Client: The target is a HicB family antitoxin of a type II toxin-antitoxin system from Oscillochloridaceae.

Target sequence: MQLTAVFEQTDDGWYVAWIEEVPGAITQGATLDEARDNLQDALTLVIEARRELAAQEAQGRAVVREPFVLAA

Starting nanobody, numbered sequentially: QVQLQESGGGLVQAGGSLRLSCAASGRTDRLNTVGWFRKAPGKEREFVAAINLSDGSTYYADSVKGRFAFSRDNAKNTVYLQMNSLKPEDTAVYYCVAGFLYPPGITRSENYVYWGQGTQVTVSS

Consultant: Every structure and binding outcome here is computed rather than measured.

Client: The binder's R30, in CDR1, rests against target L45. What is the impact of R30Y on binding strength?

Consultant: Predicted binding strength decreases, so the starting design remains the reference, the best so far and the basis for each step. No reliable pose emerges, but a rigid, neutral ring may substitute poorly for a flexible, charged chain.

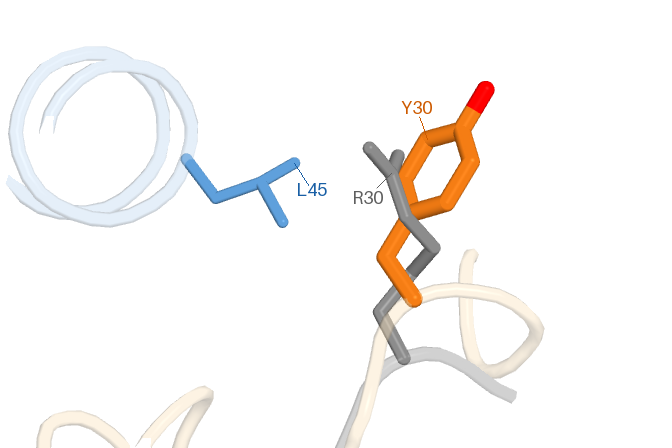
R30Y near target L45, with the old side chain gray, the new one orange and the target's residues blue. In every panel, a dashed line is a polar contact in that particular model; the discussion ignores those that don't recur across predictions.

Client: In CDR3, binder L101 contacts I26 on a target strand. Does L101T reduce affinity?

Consultant: Yes, predicted affinity decreases. The variant's placement is uncertain; threonine is probably too short and polar to cover isoleucine well.

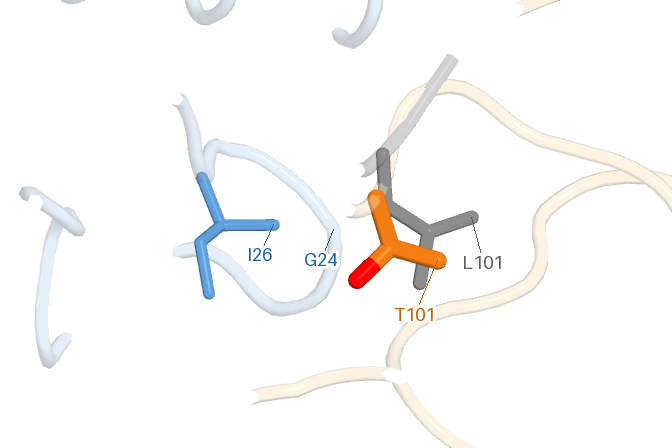
L101T with target G24 and I26.

Client: Binder G105 grazes target I26, while binder Y114 lies against A49 and L53 on a target helix. True or false: G105K/Y114D would boost affinity.

Consultant: False; modelled affinity goes down sharply, with no dependable pose. Both mutations put charge near nonpolar residues, and either could be responsible.

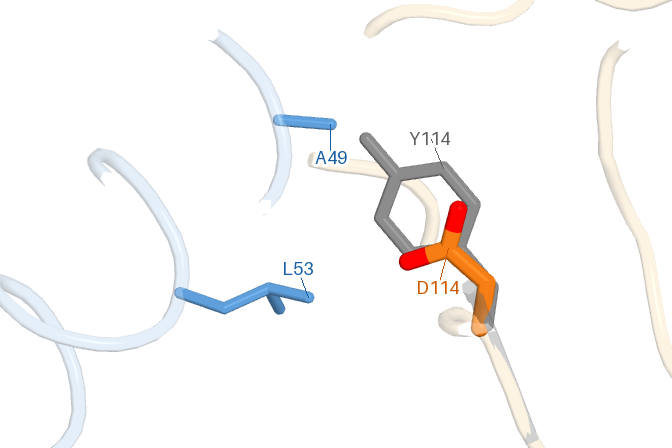
Y114D, laid onto the earlier design's pose, with target A49 and L53.

Client: Binder V113 touches target A49. How does V113L affect binding strength?

Consultant: Computed binding strength decreases. The new contacts are unresolved, though leucine's extra length may crowd the helix.

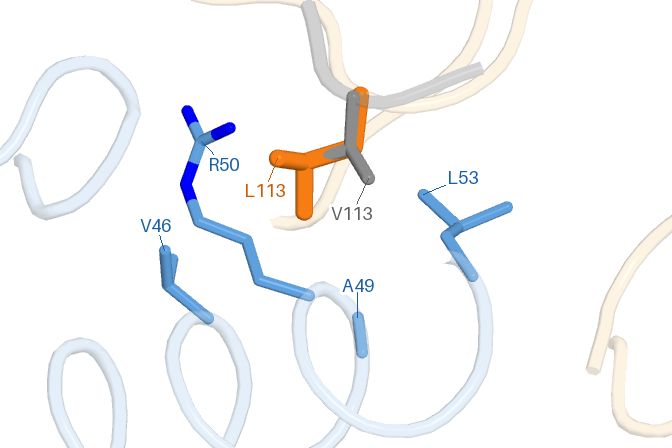
V113L with target V46, A49, R50 and L53.

Client: Binder N111 hydrogen-bonds to the backbone of G24, in a target loop, and nestles against G24 and I26. Does N111Y reduce affinity?

Consultant: Yes, affinity is expected to decrease. There is no trustworthy pose, but tyrosine probably cannot reproduce the short amide's hydrogen bond.

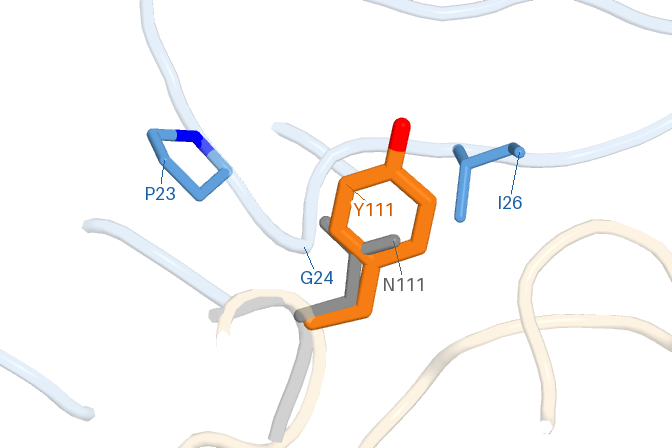
N111Y with target P23, G24 and I26.

Client: True or false: N111L, replacing that same hydrogen-bonding amide, would boost affinity.

Consultant: False; predicted affinity falls steeply, again without a settled pose. Leucine is close to asparagine in size but nonpolar, suggesting that the hydrogen bond matters here.

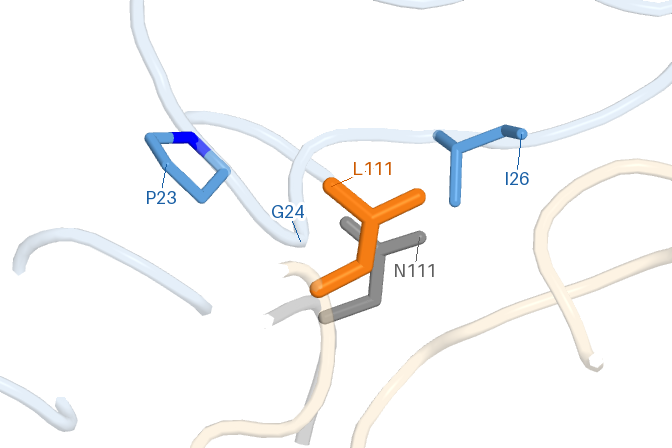
N111L with target P23, G24 and I26.

Client: Binder R27 forms a salt bridge with target E52, and binder Y102 leans on target T27 and Q28. Identify the impact of R27F/Y102W.

Consultant: Predicted binding strength increases, and this becomes the reference. Binder F27 has no consistent target contact, and W102 only brushes target Q28. However, binder P103 now meets Q28, and binder P104 gains target I26 and T27. CDR3 may sit better against the strand, but neither mutation can be credited alone.

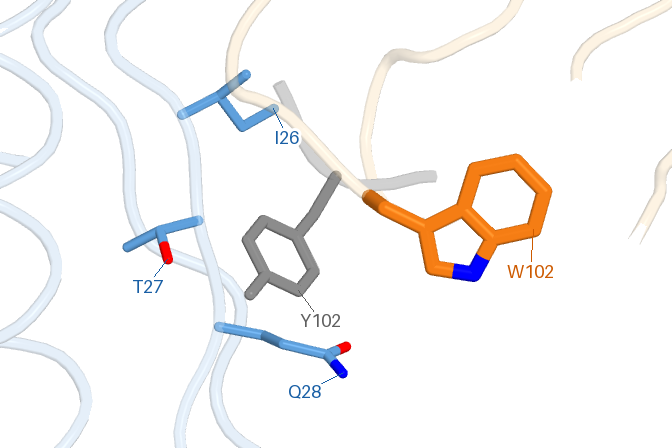
Y102W with target I26, T27 and Q28.

Client: Binder G105 still skims target I26, and binder Y114 covers target A49 and L53. Does G105R/Y114K reduce affinity?

Consultant: Yes, computed affinity decreases greatly, and the binder has no clear placement. Charge may suit this nonpolar patch poorly whatever its sign, or the loop may need glycine's flexibility.

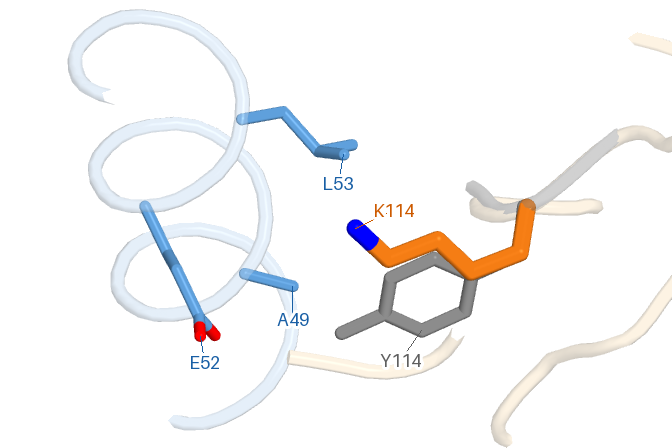
Y114K, laid onto the earlier design's pose, with target A49, E52 and L53.

Client: Binder N32 has no stable target contact, while binder P103 touches target Q28. True or false: N32R/P103Y would boost affinity.

Consultant: False; expected affinity goes far down. With no reliable pose, contacts cannot explain the loss or assign it to either mutation.

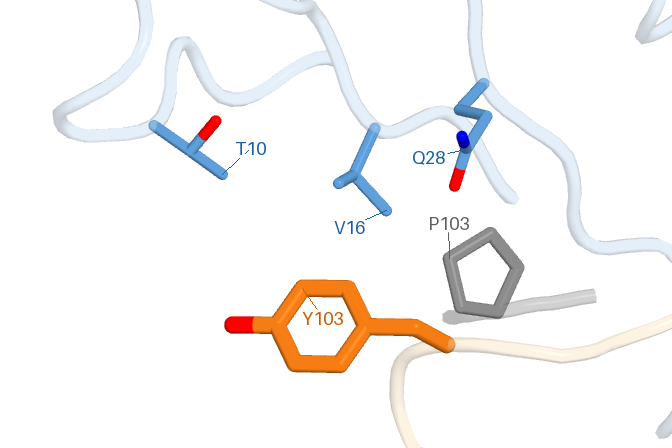
P103Y with target T10, V16 and Q28.

Client: Binder P104 sits against target V16, I26, T27 and Q28. What does P104M do to binding strength?

Consultant: Modelled binding strength decreases sharply. Methionine keeps V16 and I26 and reaches target W18, but loses T27 and Q28. Its new hydrophobic contact apparently fails to make up for leaving that part of the strand.

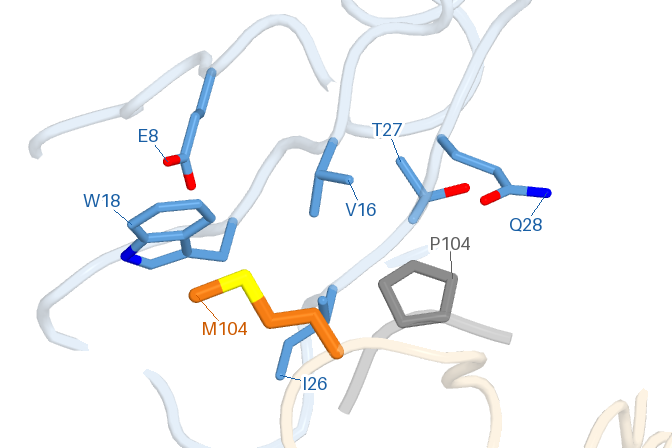
P104M with target E8, V16, W18, I26, T27 and Q28.

Client: Does P103V, replacing the binder proline against target Q28, reduce affinity?

Consultant: Yes, predicted affinity decreases greatly. Valine finds no lasting contact, binder P104 loses target T27 and Q28, and binder V113 loses target A49. Such scattered losses suggest that proline helps shape the loop.

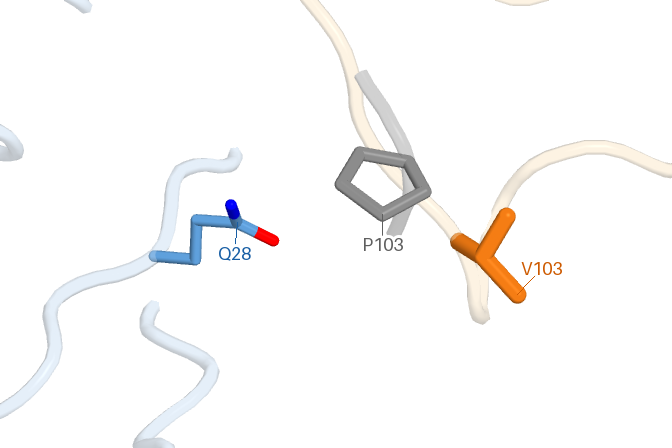
P103V with target Q28.

Client: True or false: P103A, at that same contact with target Q28, would boost affinity.

Consultant: False; computed affinity goes down. Alanine makes no steady contact. Binder W102 gains a hydrogen bond to target T27 and packing with T27 and Q28, but binder L101, P104 and V113 lose target I26, T27 and A49, respectively. The loop seems to shift at a net cost.

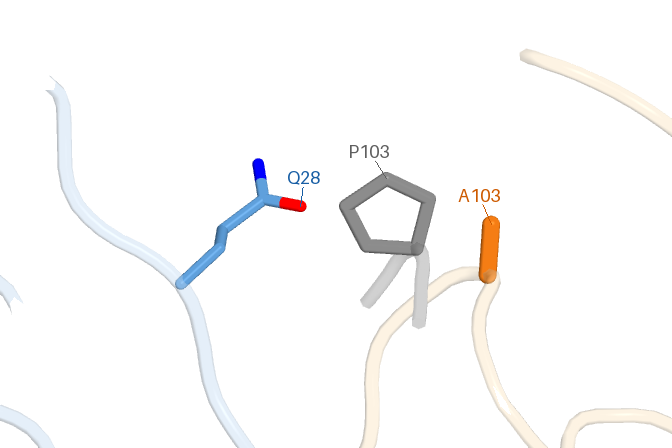
P103A with target Q28.

Client: Binder L101 rests on target I26. Identify the impact of L101M.

Consultant: Predicted binding strength increases, so M101 joins the reference. It also touches I26, so the contacts alone do not explain the gain. A flexible hydrophobic chain may simply fit more comfortably.

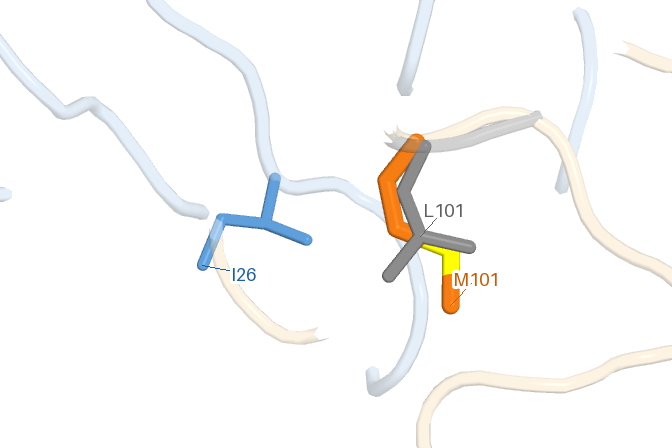
L101M with target I26.

Client: Binder M101 meets target I26, and binder V113 now contacts target V46, A49 and R50. Does M101S/V113L reduce affinity?

Consultant: Yes, modelled affinity drops steeply, leaving no credible pose. Serine probably gives up hydrophobic packing, compounding a leucine substitution that is already unfavorable alone in the starting design.

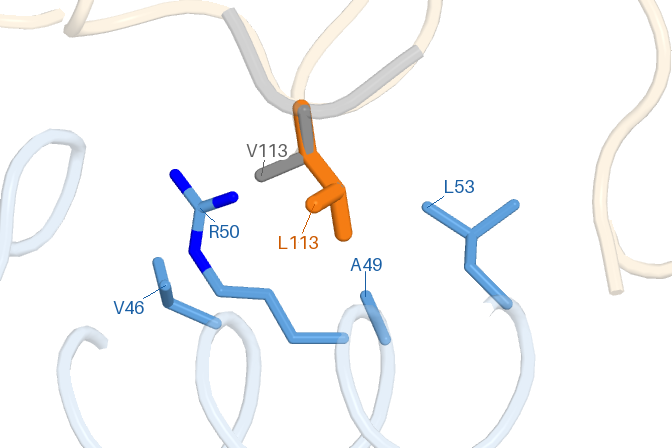
V113L, laid onto the earlier design's pose, with target V46, A49, R50 and L53.

Client: Binder M101 touches target I26, and binder P104 spans target V16, I26, T27 and Q28. True or false: M101G/P104K would boost affinity.

Consultant: False; expected affinity goes down sharply, and the pose is uncertain. Removing a hydrophobic side chain and placing charge beside nonpolar strand residues could each contribute.

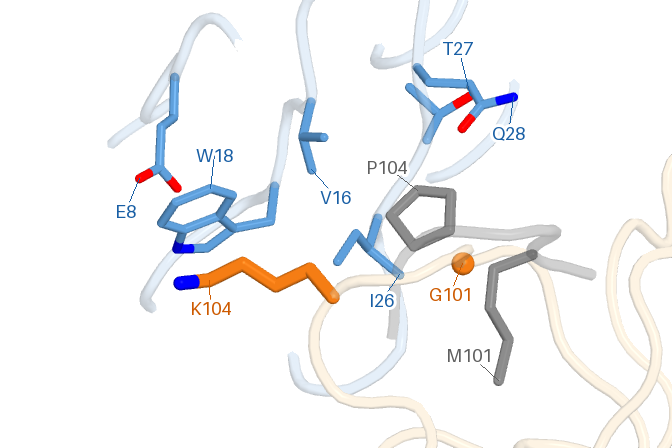
M101G/P104K with target E8, V16, W18, I26, T27 and Q28.

Client: With M101 in the binder and P104 on those same target residues, how does P104M affect binding strength?

Consultant: Computed binding strength decreases. Methionine retains only target V16 and I26, and binder P103 loses target Q28. Again, withdrawing from Q28 may be the cost.

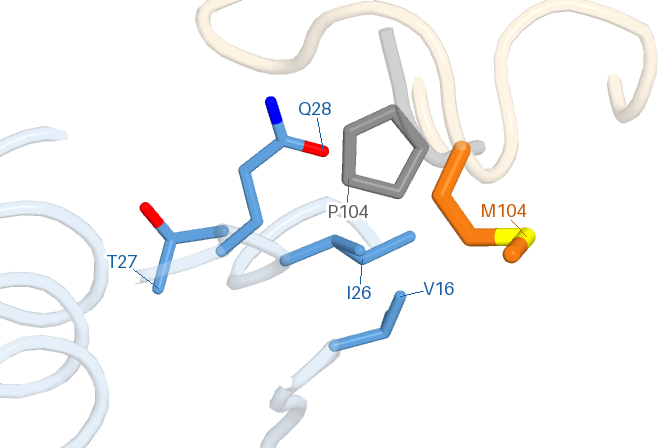
P104M with target V16, I26, T27 and Q28.

Client: Does P104Y, replacing that proline over target V16, I26, T27 and Q28, reduce affinity?

Consultant: No, predicted affinity increases, making this the reference. Tyrosine lies against target T10, V16 and Q28. Binder P103 loses its packing with Q28, but backbone hydrogen bonds appear between binder W102 and target Q28, and between binder Q1 and target E52. The broad ring may span these partly polar strands while preserving the Q28 contact that methionine gives up.

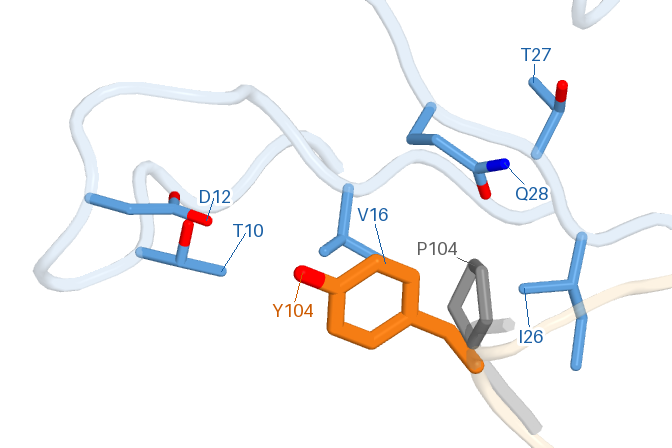
P104Y with target T10, D12, V16, I26, T27 and Q28.

Client: Binder P103 now only grazes target Q28. True or false: P103Y would boost affinity.

Consultant: False; modelled affinity goes down. Tyrosine also just grazes Q28. Binder W102 and V113 gain packing with target Q28 and V46, respectively, but W102 loses its backbone hydrogen bond to Q28. Proline probably helps hold the backbone in position.

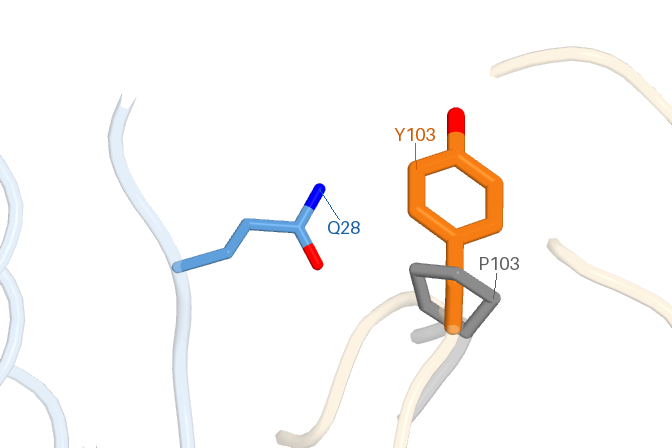
P103Y with target Q28.

Client: Which design is best overall?

Consultant: The one carrying R27F/L101M/Y102W/P104Y. It is predicted to bind far better than the start, with a confidently modelled interface.

Its sequence: QVQLQESGGGLVQAGGSLRLSCAASGFTDRLNTVGWFRKAPGKEREFVAAINLSDGSTYYADSVKGRFAFSRDNAKNTVYLQMNSLKPEDTAVYYCVAGFMWPYGITRSENYVYWGQGTQVTVSS

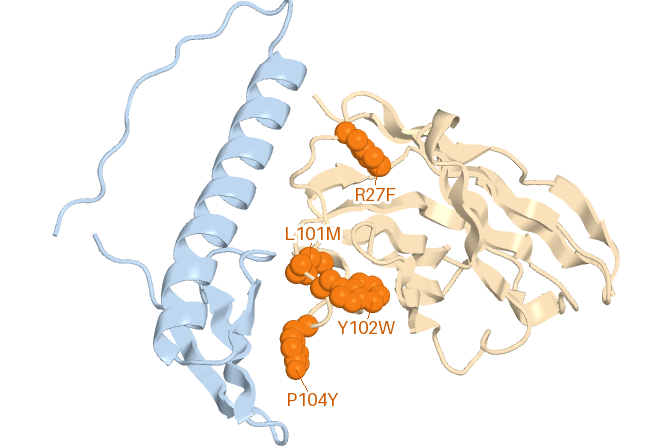
The whole final complex, with the target pale blue, the binder pale orange and the side chains that differ from the start as orange spheres.

Client: What does this target want from a binder?

Consultant: The predictions favor a largely hydrophobic CDR3 that covers both the target's helix and its strands. On the helix, binder F100 meets target L45, V46 and A49, binder V113 meets target A49 and R50, and binder Y114 meets target A49 and L53. Around them, binder R30 forms a salt bridge with target D41, binder Q1 hydrogen-bonds to target E52 and Q56, and binder E110 touches target P23. Binder Q1, F100 and E110 are never mutated, so their preferences are unknown.

Within the binder, the predictions favor methionine at 101 against target I26, proline at 103, probably for loop shape, and tyrosine at 104 across the strands. They also favor asparagine at 111 for the target's G24 backbone, compact valine at 113 and arginine at 30. F27 and W102 are supported only as a pair.

They argue against small or polar residues at 101, replacing P103, methionine at 104, leucine at 113 and losing the amide at 111. Charges at 104, 105 and 114 also look unfavorable, though that evidence comes only from paired mutations.